The target was a NUDIX hydrolase from Chloroflexota, possibly a single domain of it: MTDLQSQFPHLFNTTYREPIQMQFELWQTPPQDRLISNVNLVPYIGDKWLIIQVDNIFWELPGGTREPDEPFPETLKRELLEEAGVQLKSITPLGAWHCHSNAPQPYRPHLPHPDFYRYVSYGEVEIVGQPLNPSDAEQVTLVELVTLEEAIRRYKSIGRDDFAELYALTALIRDQKAQSS

The starting binder was this nanobody, numbered sequentially along the chain: EVQLVESGGGLVQAGDSLRLSCTASGRLFDTNLVAWFRQAPGKEREFVSVINWRTGYTDYADSVRGRFSISADSAKNTVYLQMNSLKPEDTAVYYCAVYEVDPFGGFLGDKREAHWGQGTQVTVSS

Predicted starting complex, target first:
Amino acid sequence: MTDLQSQFPHLFNTTYREPIQMQFELWQTPPQDRLISNVNLVPYIGDKWLIIQVDNIFWELPGGTREPDEPFPETLKRELLEEAGVQLKSITPLGAWHCHSNAPQPYRPHLPHPDFYRYVSYGEVEIVGQPLNPSDAEQVTLVELVTLEEAIRRYKSIGRDDFAELYALTALIRDQKAQSS
Amino acid sequence: EVQLVESGGGLVQAGDSLRLSCTASGRLFDTNLVAWFRQAPGKEREFVSVINWRTGYTDYADSVRGRFSISADSAKNTVYLQMNSLKPEDTAVYYCAVYEVDPFGGFLGDKREAHWGQGTQVTVSS
């Protein structure tokens, strides 16, 4: 039986960035909605993986922060359409960063504090358009379908070994679940 | 607070070379990415080049690929932009930027915080 934490240390190691401590955990169901601050997806189409680039520089994990009174599934739907021009065909829980903040106040007034989750799922998507790129937001400069190996290389190139490992872990888990069903 | 100082700009003729420098005073603790942008009169600021000096990753805008080269000297806390085969279209104020890592920033939907220098003018006459 594989020890996933030792295989994916950049993903599972506790990270501290003042004022936040974060640790990735596997989840078979979503955390409670009221405790979720951010929702992200590892998206794929067949054997290819979708990645996005922001501001010509940053390979990013699609998703984003919840708005006031917004259930997390609606956050994910909205962010995927805005950032990548895609709609979900399937969604499966993967995990979450369990976060603890030492700040006196949450990052935004409506977000959970001091403990919260950055929830991640994976799923097949369908391309239905282009990124919306509203003028008051970060600009998505590329949306690409790539091999797993290329996605890993892209994330590592900008120092996001945690996201590289997240994609690798997702591929492993997805393939295991496909074999057992 | 990080302060960035660009230098090395000037007036040159088409075909000439210049090397720009971006030196940080203070700590670049929260990021390994330094980028160059430029802004010509009446235009939006545009991406030129980026370096991750920890990993050696570099990238360039298509308009400068093959002519410009980005490098870093971590001991001097300095990033360089070598600009060869300059064209009048390269005339702009050149800015360096350092991106501060924020646990909530960088997940799409939140603005990424950057520290900008004051800029250095590059003018290329025909």

All structures and outcomes here were computed, not measured, with each effect judged by comparing predicted interfaces.

The first design combined N52L in CDR2 with R112H in CDR3. N52 had hydrogen-bonded to the backbone of target S157, while R112 lay against target F58 and formed salt bridges with E60 and E138. The pair was predicted to be harmful. H112 still met F58 and hydrogen-bonded to E60, but L52 only grazed the target, and binder T55 lost its own bond to S157. Leucine's side chain cannot hydrogen-bond, which may have loosened CDR2.

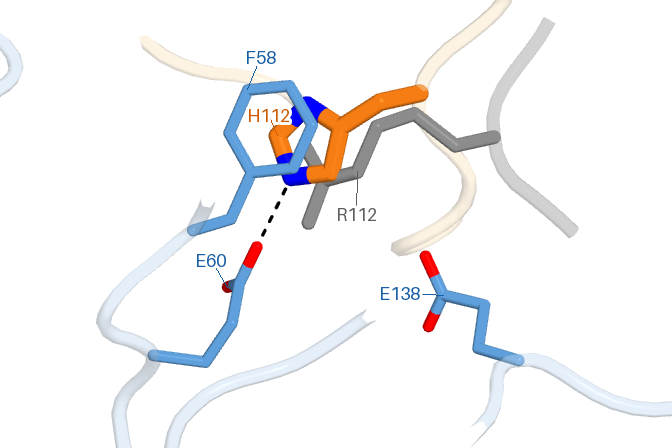
R112H beside target F58, E60 and E138, with the old side chain gray, the new one orange and the target's residues blue. Each close-up shows one of several predicted models, with close polar atoms joined by dashes; the discussion ignores those that don't recur across predictions.

F104M and L108F were then tried in the starting design's CDR3, where F104 touched target I20 and L108 touched target V54, E60 and E83. The predicted effect was neutral, so neither was kept. M104 rested on target R118 and bonded to it through its backbone, while F108 found no lasting partner. A gain may have offset a loss.

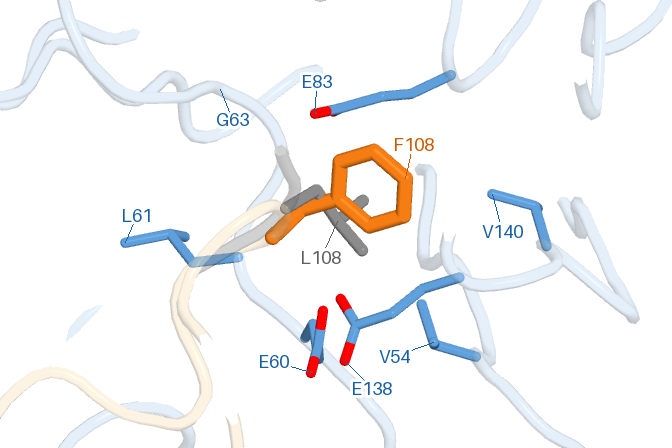
L108F with target V54, E60, E83 and nearby residues.

R54Q replaced a CDR2 arginine that brushed target G159, and Y99I replaced a CDR3 tyrosine lying against target I57 and F58. By the model, this design was less likely to bind. Q54 had no steady contact, I99 reached only F58, and the binder shifted, trading its bonds to target S157 for others at K156 and R153. Isoleucine may have been too small to cover the hydrophobic patch.

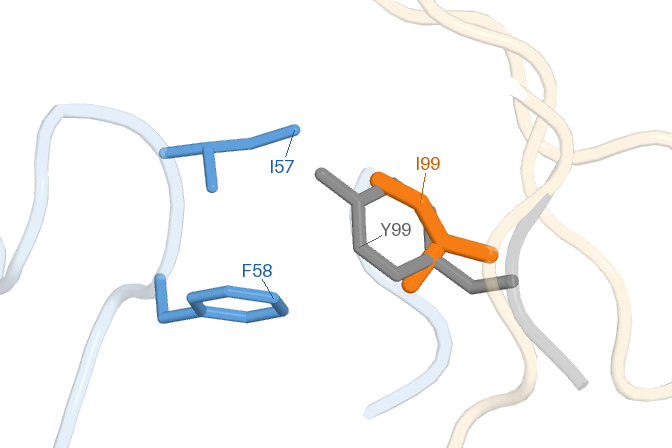
Y99I at target I57 and F58, with the old binder superimposed on the new pose.

Next came F104Y, at the contact with target I20, and R112M, at the arginine that met target F58, E60 and E138. Together they were predicted to be very harmful. The binder moved, Y104 settled against target P19, A103 and Y107, and M112 kept only F58. Losing a polar partner for the glutamates was a plausible cause, though the added hydroxyl at 104 could also have mattered.

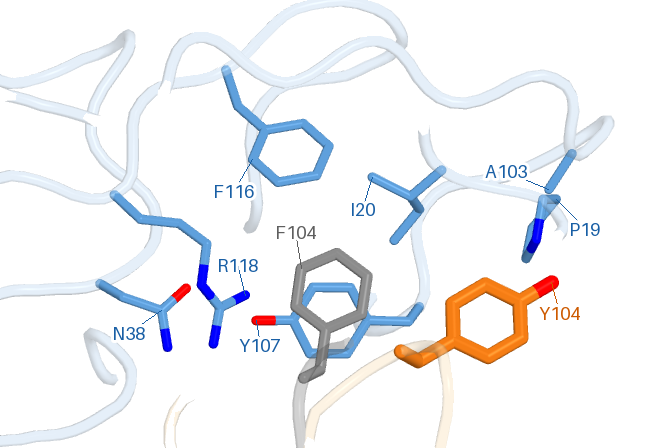
F104Y among target P19, I20, A103 and Y107.

T55R altered the CDR2 threonine bonded to the backbone of target S157, and R112H again replaced the arginine at target F58, E60 and E138. The model rated this combination helpful, and it became the best design so far. R55 hydrogen-bonded to the backbone of target K156 and formed a salt bridge with D161, while H112 held F58 and E60. Arginine's length and charge probably gave CDR2 a firmer anchor. Since R112H appeared here too, N52L became the likelier culprit in the first design.

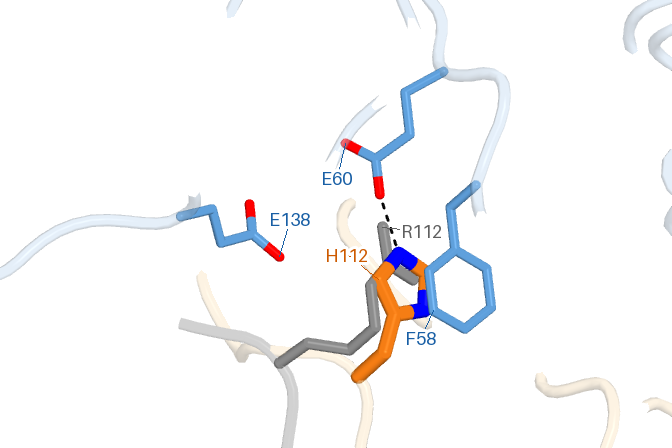
R112H with target F58, E60 and E138.

On that new background, Y57Q replaced a CDR2 tyrosine resting on target S157 and I158, and G106W replaced a CDR3 glycine lightly touching target E60 and R118. The result was much less likely to bind, by the model. Q57 retained only S157. W106 reached target N40, E60, L61 and F163, but binder V50, P103 and F107 lost contacts. Uncovering I158 or crowding the loop with tryptophan could each have been responsible.

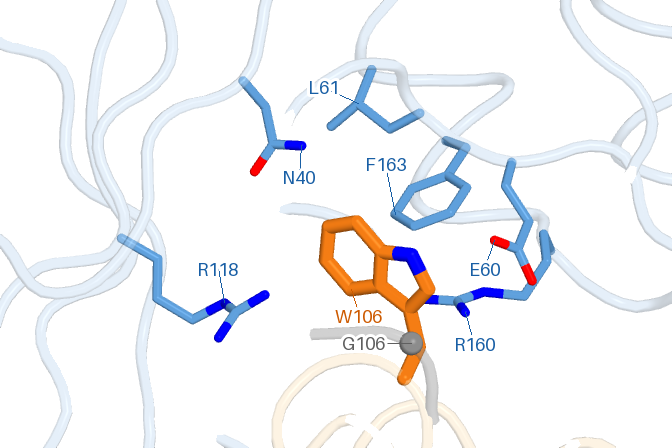
G106W near target N40, E60, L61 and F163.

Another design paired Y57W, at target S157 and I158, with G109H, at a CDR3 glycine that skimmed target T65 and R108. These changes were predicted to be harmful. W57 kept the tyrosine's partners and H109 had no stable contact, so the contacts explained little. The loop may have needed glycine's flexibility.

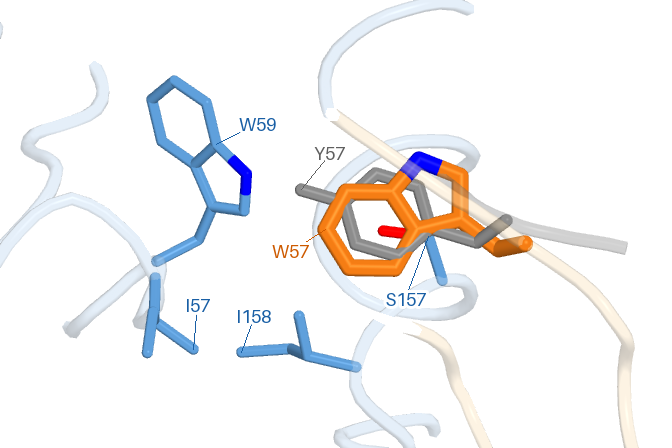
Y57W beside target I57, W59, S157 and I158.

F107L and L108F changed neighbors in CDR3. Binder F107 had lain against target M22, W97, R118 and F163, with backbone bonds to N38 and R118, while L108 now touched target Y107. The pair was predicted to be harmless but brought no gain, and was dropped. L107 kept only the N38 bond and contact with R118, whereas F108 met target I20 and F116 and made a backbone bond to T65. The larger residue may have compensated for the smaller.

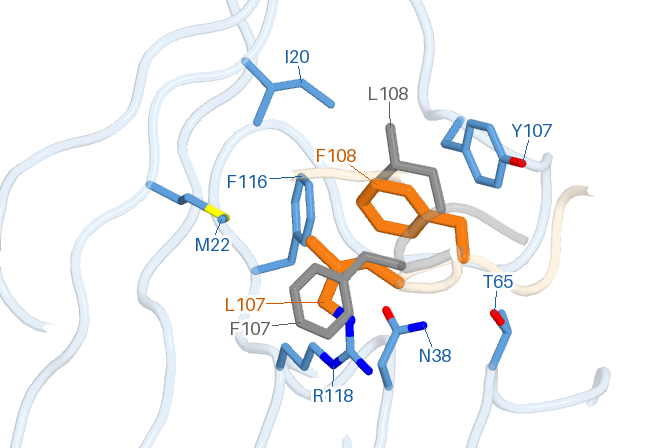
F107L and L108F with target I20, N38, T65, F116 and R118.

N52K replaced the asparagine bonded to target S157, and L108W enlarged the leucine at target Y107. The predicted harm was large. W108 touched target Y107 and F116, but K52 merely leaned on target I158, and binder R55 lost its salt bridge with D161. As with leucine at 52, removing the short hydrogen-bonding side chain seemed to unsettle CDR2, although tryptophan's share was unknown.

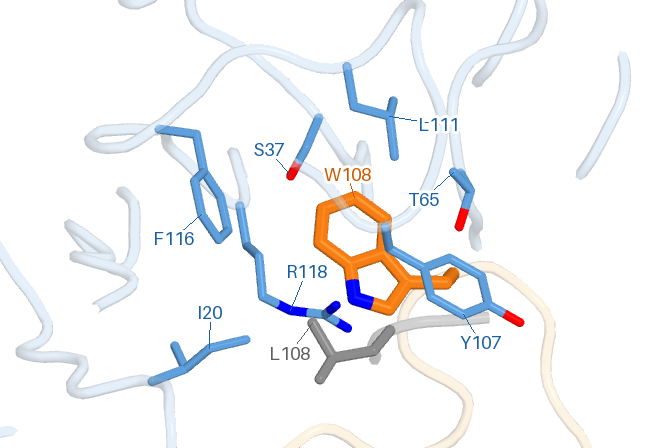
L108W among target I20, Y107, L111 and F116.

Y99K and L108S put polar residues where the binder had touched target I57 and F58, and target Y107, respectively. This design was far less likely to bind, by the model, which could not place it reliably. No new contacts could be read, but both changes removed hydrophobic surface, and lysine probably suited the I57 and F58 patch poorly.

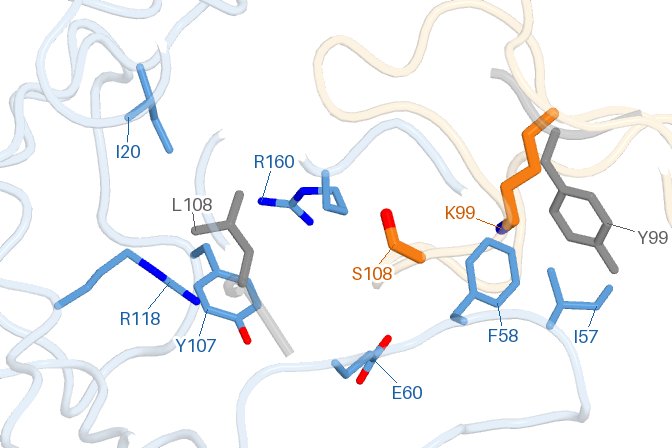
L108S and Y99K superimposed on the earlier pose, with target I57, F58 and Y107.

G105S and D110R changed CDR3 residues with only faint contacts, to target R160 and E138 respectively. They were predicted to be helpful and were carried forward with T55R and R112H as the best design so far. S105 made a backbone hydrogen bond to R160, and R110 lay against target R17 despite their like charges. Binder F104 gained target T15 and Y16, while binder F107 gave up W97, F163 and its bond to N38, now simply resting against that residue. The benefit may have come from reseating the loop, and neither change could be credited alone.

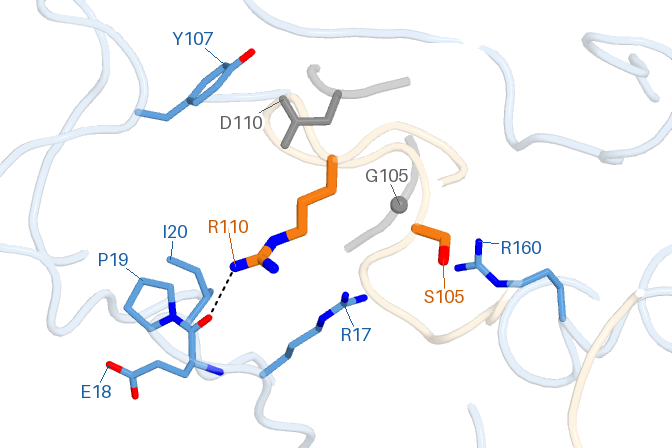
D110R and G105S with target R17, R160 and nearby residues.

From there, N52D and Y57L altered the CDR2 residues that bonded to target S157 and covered S157 and I158. The model found them very harmful. D52 lost steady contact, L57 scarcely reached S157, and the pose shifted, costing CDR3 its contacts with target Y16, N38 and C99. Aspartate lacks asparagine's hydrogen-bond donor and leucine lacks tyrosine's broad ring, so either could have released CDR2.

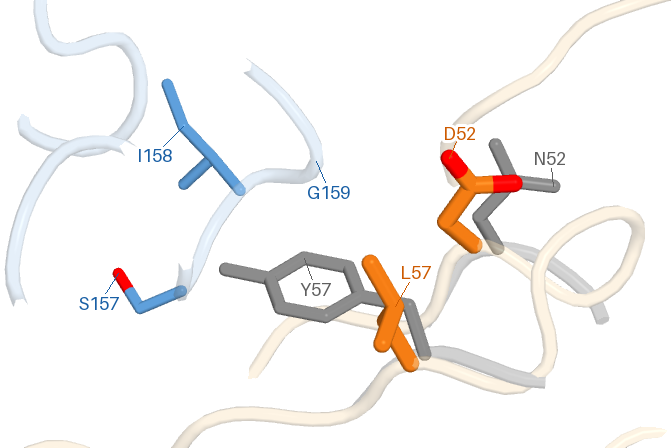
Y57L and N52D near target S157, I158 and G159, with the old binder superimposed on the new pose.

Y57W, at target S157 and I158, was next combined with Y99G, at target I57 and F58. Predicted binding became much less likely, and no trustworthy pose emerged. Tryptophan at 57 had kept its contacts earlier, so removing the whole side chain at 99 was the more probable cause.

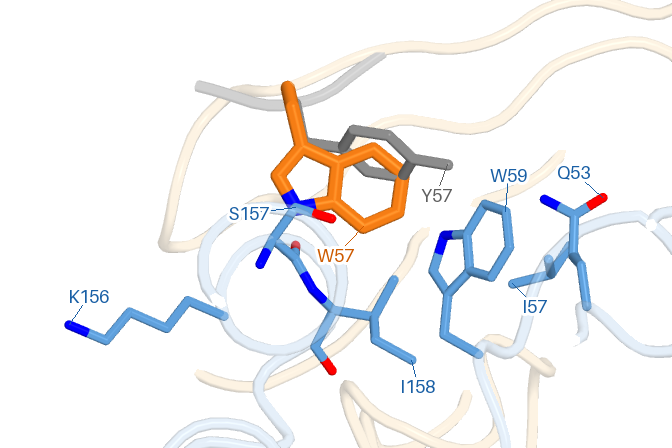
Y57W superimposed on the earlier pose, near target I57, W59, S157 and I158.

Y99D put an acid in place of the ring on target I57 and F58, while R110Y replaced the arginine beside target R17. This too was predicted to be very harmful, and the binder's position was left uncertain. Any relief of repulsion at R17 was perhaps outweighed by bringing a charge to the hydrophobic patch.

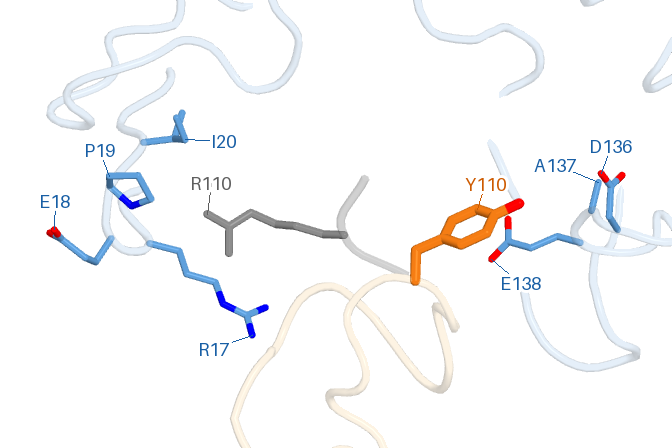
R110Y superimposed on the earlier pose, with target R17, E18, P19 and I20.

D102N neutralized a CDR3 aspartate salt-bridged to target R17, and L108Y replaced the leucine now touching target Y107 and F116. The model saw little difference, and neither was adopted. N102 only brushed target R17 and R160, and Y108 kept target Y107. Binder R110 also left R17 for that tyrosine, so losing a repulsion may have balanced losing the salt bridge.

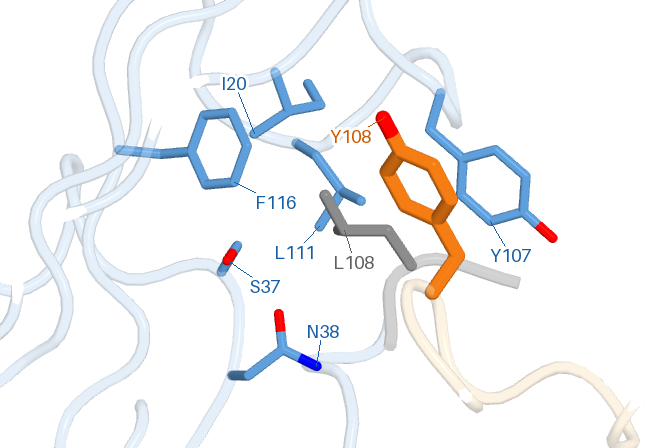
L108Y near target I20, Y107, L111 and F116.

L33Q changed a CDR1 leucine touching target F58 and I158, and Y57F removed the hydroxyl from the tyrosine at target S157 and I158. The design was far less likely to bind, by the model, and had no dependable pose. A polar amide between hydrophobic target residues seemed the bigger disturbance, but a role for the hydroxyl could not be excluded.

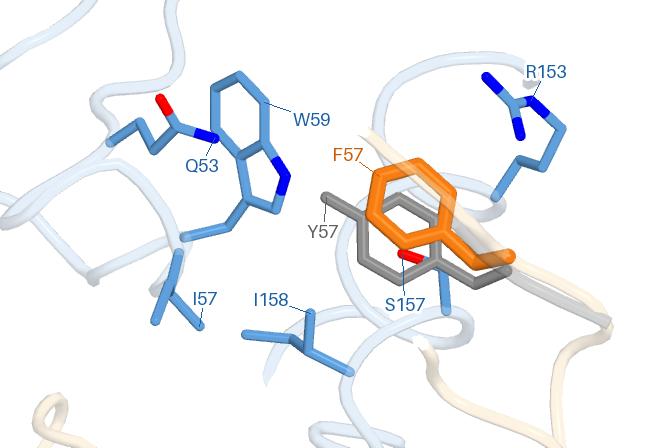
Y57F superimposed on the earlier pose, with target I57, W59, S157 and I158.

Y57W, again at target S157 and I158, was paired with F104V, which shrank a ring spanning target T15, Y16, R17, I20 and M22. The changes were predicted to be harmful. W57 preserved its contacts, while V104 no longer reached T15 or Y16. Reduced coverage was a plausible reason, though every design containing W57 had fared worse.

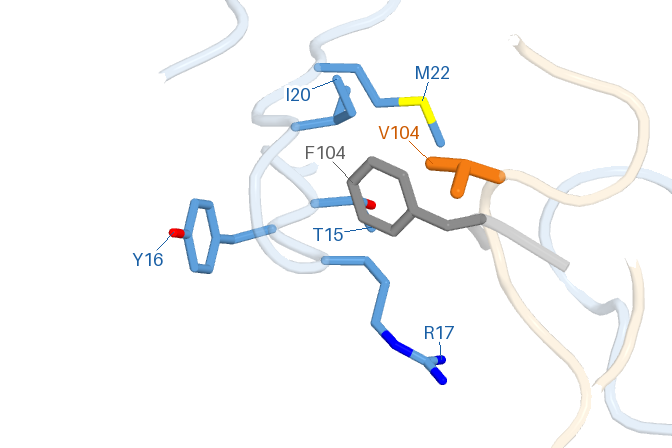
F104V with target T15, Y16, R17, I20 and M22.

The best design overall carried T55R, G105S, D110R and R112H. It had a confidently modelled interface and was predicted to be much more likely to bind than the start. Its sequence was: EVQLVESGGGLVQAGDSLRLSCTASGRLFDTNLVAWFRQAPGKEREFVSVINWRRGYTDYADSVRGRFSISADSAKNTVYLQMNSLKPEDTAVYYCAVYEVDPFSGFLGRKHEAHWGQGTQVTVSS

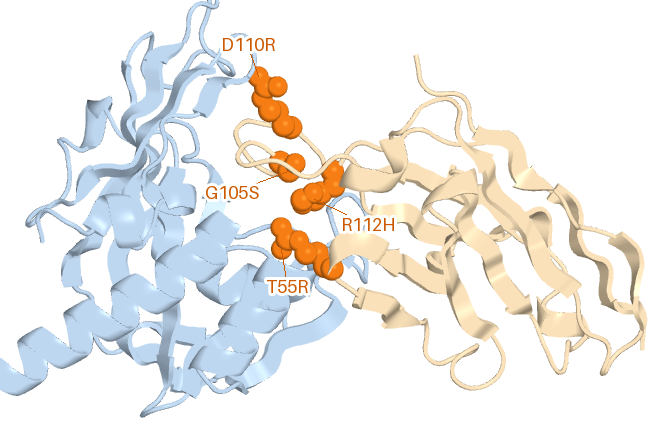
The whole final complex, with the target pale blue, the binder pale orange and side chains that differ from the start as orange spheres.

Because changes always came in pairs, the preferences at single positions remained inferences. The predictions favored hydrophobic cover for target I57, F58 and I158, supplied by binder L33, Y57 and Y99, with the untested F37, F47 and V50 also meeting I57. Along target K156 to D161, they favored N52 as a short hydrogen-bonding partner for the backbone and R55 as a long, positive partner for D161. At binder 112, they favored a side chain able both to lie on target F58 and to bond to E60, as histidine did.

Elsewhere in CDR3, the predictions favored F104 across target T15, Y16, R17, I20 and M22, and S105 together with R110. There was some latitude for asparagine at 102, methionine at 104, leucine at 107 and phenylalanine or tyrosine at 108, in the pairings tried. The changes to avoid, by the model, were smaller or charged residues at 99, replacements for N52 or Y57, glutamine at 33, methionine at 112, and bulky residues in place of G106 or G109.